# Tuning a helical minibinder against the archaeal protein ENW04_00550

The target sequence, possibly one domain of the full protein: MLTSKQCSLLLRLARESIQNYFENKKTLLPKEKNFQEKKGVFVTLREKGRLRGCIGLPYPRLPLGEAVVHAAKAAAFSDPRFPPLCKKELDKLEIEISILTEPREINIKKESDIKKIKPGRDGIIIYYHGYSGLLLPQVATEYKMNAKQFLEATCQKAGLSKDAWKMEGCKILTFQAQVFSEKKKNKK

The starting minibinder, 67 residues long: MQFDAYFRHFRRLAAEIRRDGPSPQRRQRVVDFLFFVSLMRARSRRARRAQRRLMRLTERVLAAIDQ

Backbone model:
Amino acid sequence: MLTSKQCSLLLRLARESIQNYFENKKTLLPKEKNFQEKKGVFVTLREKGRLRGCIGLPYPRLPLGEAVVHAAKAAAFSDPRFPPLCKKELDKLEIEISILTEPREINIKKESDIKKIKPGRDGIIIYYHGYSGLLLPQVATEYKMNAKQFLEATCQKAGLSKDAWKMEGCKILTFQAQVFSEKKKNKK
Amino acid sequence: MQFDAYFRHFRRLAAEIRRDGPSPQRRQRVVDFLFFVSLMRARSRRARRAQRRLMRLTERVLAAIDQ
């Protein structure tokens, strides 16, 4: 678990990496020890509460500081759902970071196994024959989902039926996340 | 399929470069996109072939910018 100070540093790092693109500047990585561990990361960008970009690497491939820089740039400039961010949007952005534990496969074959999923604590990843879907833990909290609803929603996110988790060959993984976002100030 | 949306993104980026020319910022987008695609975990043999093809196409754009 990162401290509040460390979370603020990562949020500033994410914002700086996006700003530095427009200024053709290099982003300097902090020397913080906890940022040297490899972590899965998602960066979520919102404008006026609406999704503007959300890109990440769920598996730990890069040290945390580097992962944040690359996920932030990808969310801003390489999210296929949106045009690349323009400079005028910078002051309107709200940045959220999710730091993931390494996903671990769980064995869910019957209804009684669903209790292994803890809504609000766990995120879910589903894989089945080239289909995949991921929901972050805060999704279950935001929509007040129980474990079964959350599992079904993750299957649907993957483009599968609600009960795909029952199918042989369906892989179900869980992870946890520390989620933090920039504090807003009213700008009138 | 896992990389289909990223192929569409690549085509838009490549078209932008053809239309408007390269720039330091557009070059950086190509470099960052190539690196990010290389870090994604392909979930099948088909997805890995798609990933490799996308990387090769992106590398060609970068090489063309640097000529």
């Amino acid at each position: 678990m990162l401290t509040s100070k460390q979370c603020s540093l990562l949020l500033r790092l994410a914002r700086e990496s996006i700003q530095n693109y427009f200024e053709n500047k290099k982003t300097l990585l902090p020397k913080e020890k906890n940022f040297q561990e490899k972590k899965g990361v998602f960066v979520t960008l919102r404008e006026k509460g609406r999704l503007r970009g959300c890109i990440g690497l769920p598996y730990p491939r890069l040290p945390l500081g580097e992962a944040v820089v690359h996920a932030a740039k990808a969310a801003a400039f390489s999210d296929p759902r949106f045009p690349p961010l323009c400079k005028k949007e910078l002051d309107k952005l709200e940045i959220e970071i999710s730091i993931l534990t390494e996903p671990r496969e769980i064995n869910i074959k019957k209804e009684s196994d669903i209790k292994k999923i803890k809504p609000g604590r766990d995120g879910i990843i589903i894989y089945y024959h080239g289909y995949s879907g991921l929901l972050l833990p805060q999704v279950a909290t935001e929509y007040k989902m129980n474990a079964k609803q959350f599992l079904e929603a993750t299957c649907q996110k993957a483009g599968l039926s609600k009960d795909a988790w029952k199918m042989e060959g369906c892989k179900i993984l869980t992870f946890q996340a520390q989620v933090f976002s920039e504090k807003k100030k009213n700008k009138k | 399929m896992q990389f289909d949306a990223y192929f569409r993104h690549f085509r838009r980026l490549a078209a932008e470069i053809r239309r408007d020319g390269p720039s330091p910022q557009r070059r950086q987008r190509v470099v960052d996109f190539l690196f990010f695609v290389s870090l994604m975990r392909a979930r099948s043999r088909r997805a890995r072939r798609a990933q490799r093809r996308l990387m090769r196409l992106t590398e060609r754009v970068l090489a063309a910018i640097d000529q």

The site combined the target's helical residues Y21, H70, K73, A74 and S78, a strand running through I55, G56 and L57, and loops carrying L62, P80 and P84. The binder's first helix lay against P80, its second stretched from Y21 to L62, and the following loop reached Y59 and Y127.

Every structure and binding verdict here came from computation, not experiment. A script chose the changes, making each mutant from the current lead.

## The P80 loop and the third helix

The first mutant, H9->Y, replaced a binder histidine that rested on the target's S78 and P80. It was predicted to be harmful. No reliable pose emerged, so one can only suspect that the larger ring fitted poorly against this loop.

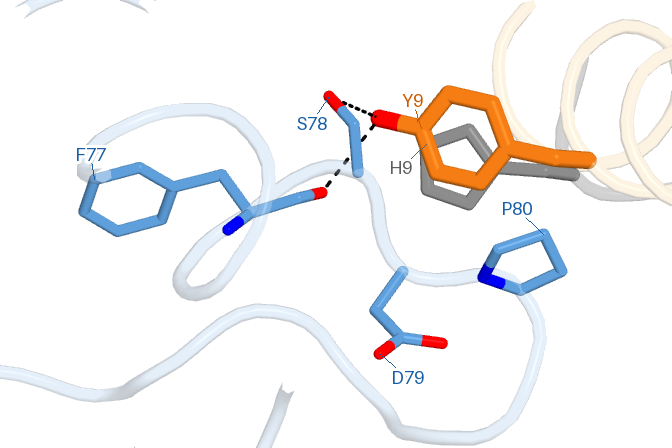
H9->Y near target F77, S78, D79 and P80, with the old side chain gray, the new one orange and target residues blue. Only one of the repeated predictions is pictured each time, with dashes for its possible hydrogen bonds; some don't hold up in repeat predictions, and the text doesn't count them.

Next came R12->M with L39->G. R12 had hydrogen-bonded to the backbone of target P80, while L39 touched target L57 and L62 and made a backbone hydrogen bond to R61. The pair was expected to hurt. The binder shifted pose, M12 found no stable contact, and G39 only grazed target I55 and P80. Losing either the hydrogen-bond donor or the hydrophobic side chain could have been responsible.

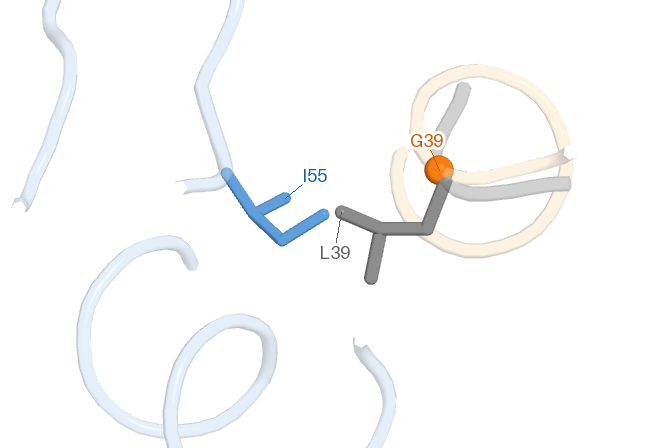
L39->G near target I55, with the old binder laid onto the new pose.

R46->E reversed a charge in the third helix, at a position with no steady target contact. It was superior by the score and became the current lead. E46 also stayed off the target, but binder H9 gained a hydrogen bond to the backbone of target F77. The benefit was presumably indirect, perhaps from easing repulsion in an arginine-rich stretch.

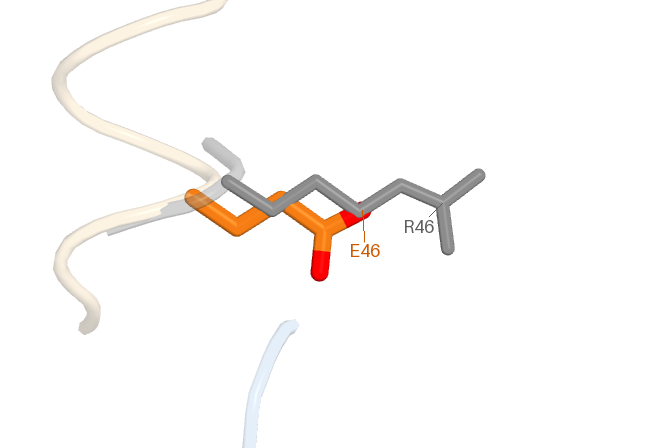
R46->E, with no target residue close enough to draw.

## The N-terminal end and the Y21 patch

M1->N and Y6->W altered binder residues that touched target G130 and P80, respectively. Together they were predicted to be strongly deleterious. The complex could not be modelled with confidence, and neither change could be blamed individually.

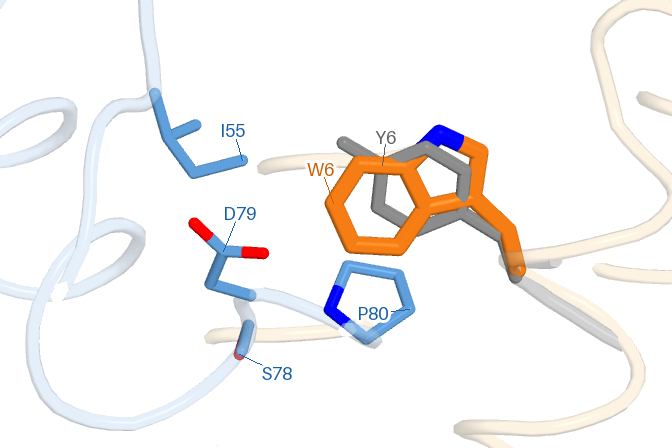
Y6->W overlaid on the lead's pose, near target I55, S78, D79 and P80.

In the second helix, R29->M replaced an arginine lying against target Y21 and P84. This was expected to hurt badly, and the pose became uncertain. Methionine keeps a long, flexible chain, so the missing guanidinium group, which can stack on aromatic rings, may have mattered.

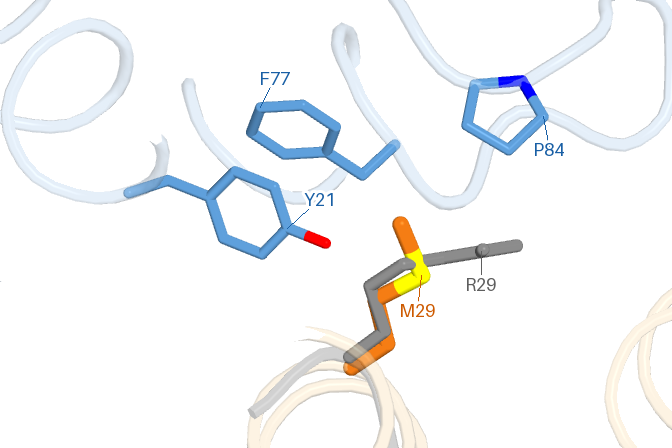
R29->M near target Y21, F77 and P84.

Another mutant paired Y6->W, at the contact with target P80, with L57->R, at a third-helix binder position lacking steady target contact. It was far inferior by the score. With no dependable pose, the contacts offered no explanation.

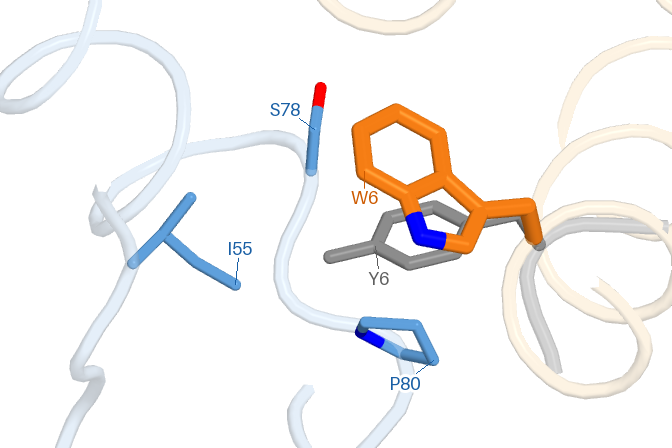
Y6->W overlaid on the lead's pose, beside target I55, S78 and P80.

## The binder's loop and second helix

M1->N returned alongside R43->F, changing the binder residues against target G130 and Y127. The combination was predicted to be very harmful and yielded no trustworthy pose. Both mutants containing N1 had now fared badly, which cast suspicion on it without isolating it.

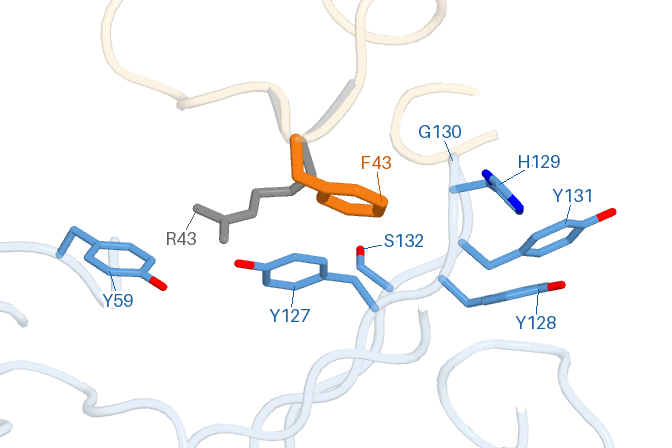
R43->F overlaid on the lead's pose, near target Y59 and Y127 through S132.

L39->Q changed only the leucine that sat on target L57 and L62. The mutant was expected to hurt greatly, and its placement was uncertain. A polar amide is probably a poor partner for two leucines, since burying it costs hydrogen bonds to water.

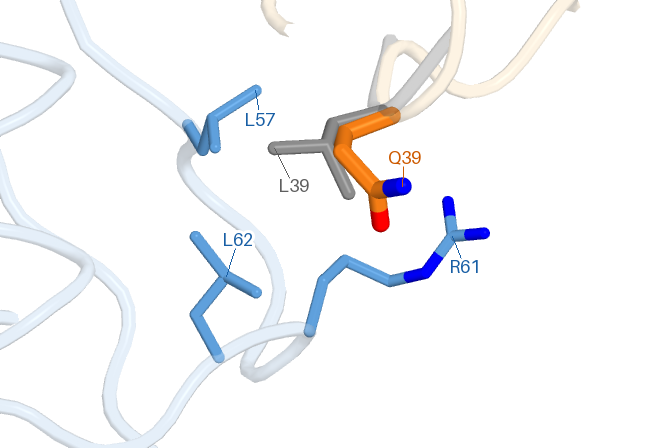
L39->Q overlaid on the lead's pose, near target L57, R61 and L62.

R29->V put a short, branched side chain where arginine had met target Y21 and P84. It too was predicted to be strongly deleterious, with no settled pose. Valine and methionine differ in shape, but both lack arginine's charged tip, a plausible common cause.

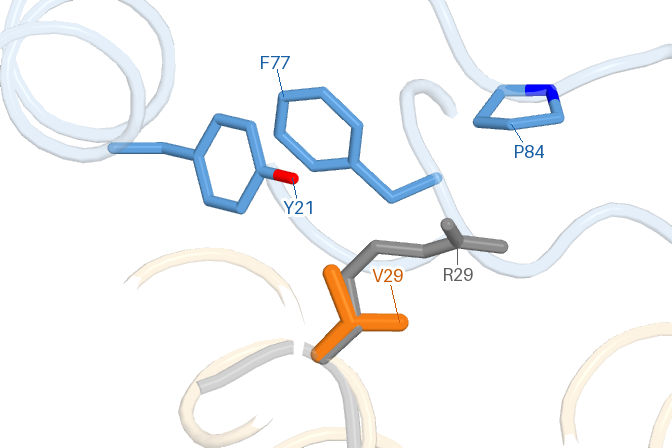
R29->V overlaid on the lead's pose, near target Y21, F77 and P84.

H9->K came with R43->D. H9 had touched target S78 and P80 and bonded to the F77 backbone, while R43 leaned on Y127. The score placed this mutant far below the lead, and no convincing complex formed in the model. Losing the histidine ring or putting a short acid beside Y127 might each have contributed.

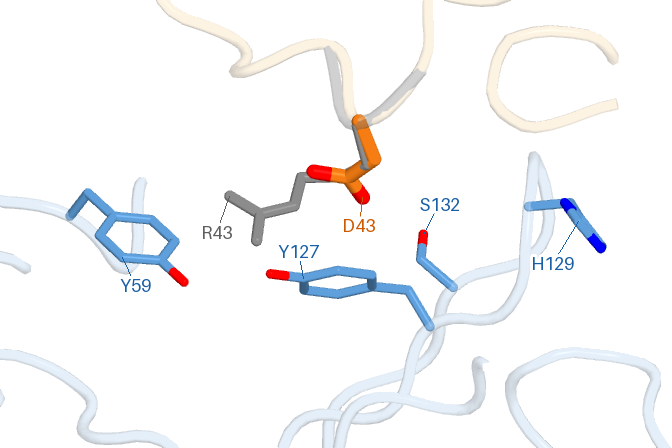
R43->D overlaid on the lead's pose, near target Y59, Y127, H129 and S132.

R43->K kept the positive charge at that same contact with target Y127. It was predicted to be harmful. K43 touched both Y127 and S132, but binder F36 lost its contact with target G56. Charge alone was evidently not enough, and a flat group may suit the tyrosine better.

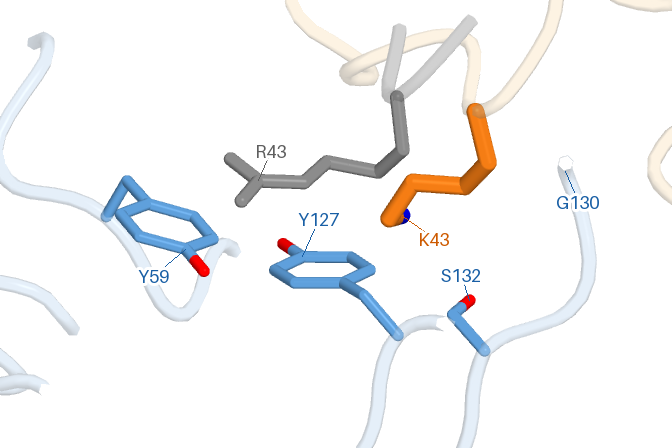
R43->K near target Y59, Y127, G130 and S132.

## Around I55, S78 and K73

Y6->W was then made by itself, enlarging the binder ring that rested on target P80. It was predicted to be highly beneficial and joined E46 in the current lead. W6 spanned target I55, S78 and P80, suggesting that the broader indole covered surface tyrosine had missed. Binder Q2 gained contact with target S132, and F36 with H70, although H9 lost its bond to F77. The earlier double mutants had hidden this benefit.

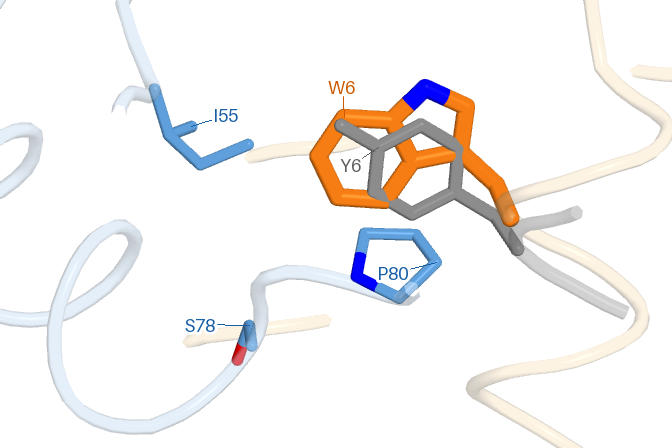
Y6->W among target I55, S78 and P80.

D32->W and M40->R followed. D32 had formed a salt bridge with target K73, whereas M40 only brushed target L57. The pair was expected to hurt severely and had no reliable pose. Removing the salt bridge was an obvious suspect, but the new arginine could also have contributed.

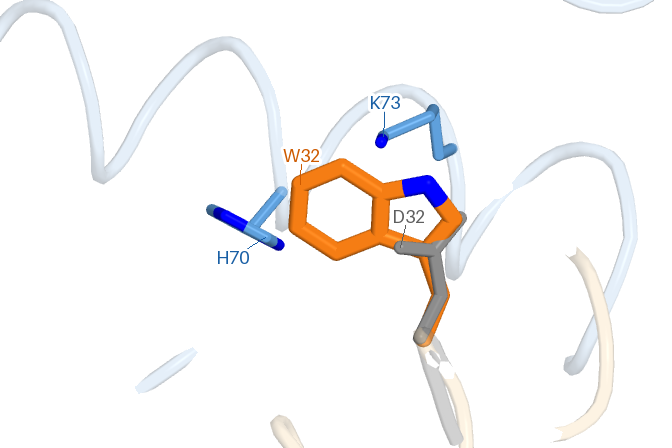
D32->W overlaid on the lead's pose, near target H70 and K73.

F36->M and L39->V altered the middle of the interface, where F36 touched target I55, G56, L57, H70 and A74, and L39 touched L57 and L62. This mutant was far inferior by the score and could not be placed confidently. Both replacements were hydrophobic, so size and shape probably mattered at one or both positions.

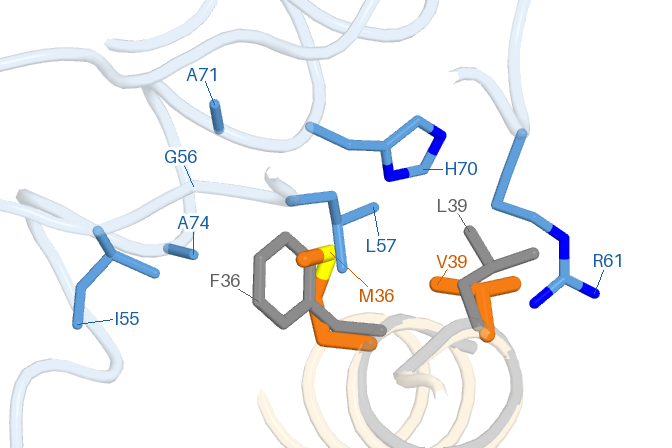
F36->M and L39->V overlaid on the lead's pose, near target I55, G56, L57, R61, H70 and A74.

## The edges of the interface

Q25->L swapped out a second-helix glutamine lying against target Y21. The change was predicted to be very harmful, leaving the pose in doubt. Leucine cannot hydrogen-bond through its side chain, which may matter beside the target's backbone here.

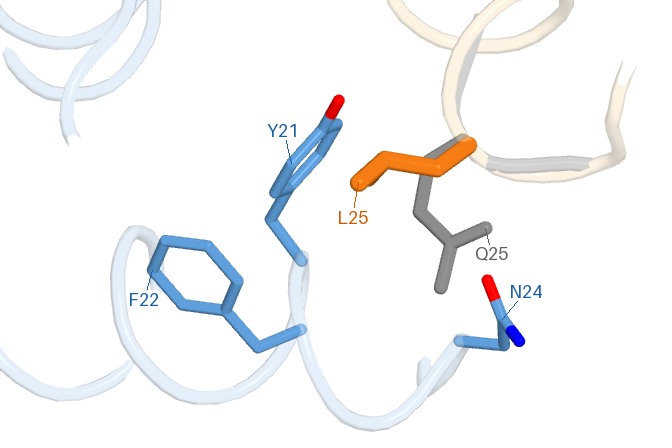
Q25->L overlaid on the lead's pose, near target Y21, F22 and N24.

F33->V shrank a binder residue that made only glancing contact with target S78. It was expected to hurt substantially, again without a credible pose. So faint a contact hardly explained this. The ring may have supported the binder's own fold, and valine is also a weaker helix former.

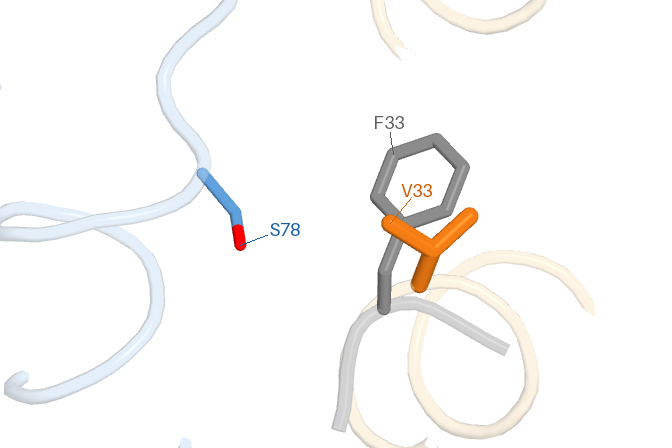
F33->V beside target S78.

R43->F was combined with L57->R, changing the loop residue on target Y127 and a binder leucine with no steady target contact. The mutant was predicted to be helpful and became the lead. F43 touched target Y59, Y127 and S132, while R57 stayed off the target and binder Q2 lost contact with S132. Aromatic packing against two tyrosines was a plausible reason, but neither change was isolated. Each had earlier appeared in a pair that scored poorly, so context seemed to matter.

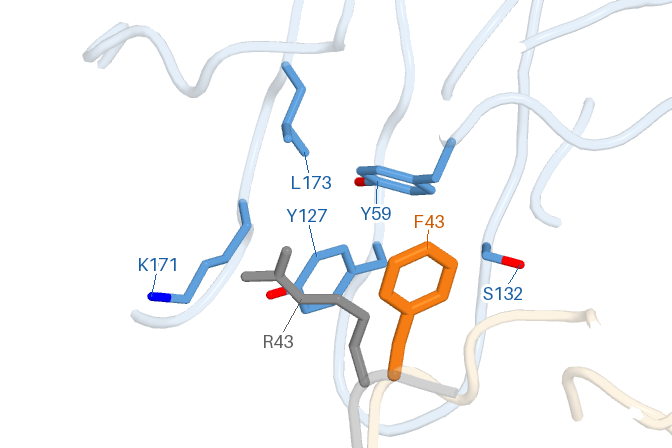
R43->F near target Y59, Y127, S132, K171 and L173.

## What this target wants

That last mutant was the best overall, carrying Y6->W, R43->F, R46->E and L57->R. It was far superior to the start by the score, with a confidently predicted interface.

Its sequence: MQFDAWFRHFRRLAAEIRRDGPSPQRRQRVVDFLFFVSLMRAFSREARRAQRRLMRRTERVLAAIDQ

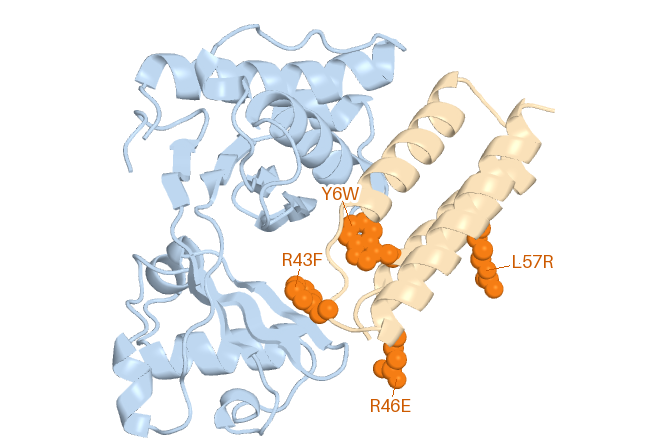
The final complex, with the target pale blue, the binder pale orange and side chains that differ from the start as orange spheres.

The predictions favored a well-fitted hydrophobic center: binder W6 across target I55, S78 and P80, F36 over the strand and A74, and L39 against L57 and L62. F35, never varied, also covered target L62 and H70. Binder position 43 appeared to suit a flat side chain by target Y59 and Y127, with phenylalanine in the best design.

Around that center, they favored keeping binder H9 by target S78 and P80, Q25 by Y21 and the F22 backbone, and R29 against Y21 and P84. D32's salt bridge to K73, R12's bond to the P80 backbone and M1's contact with G130 also looked worth keeping, though these were changed only in pairs.

The predictions argued against a polar or smaller residue at binder position 39, aliphatic replacements for Q25 or R29, tyrosine at 9 and lysine at 43. They also favored retaining F33 and E46, despite their having little or no contact with the target.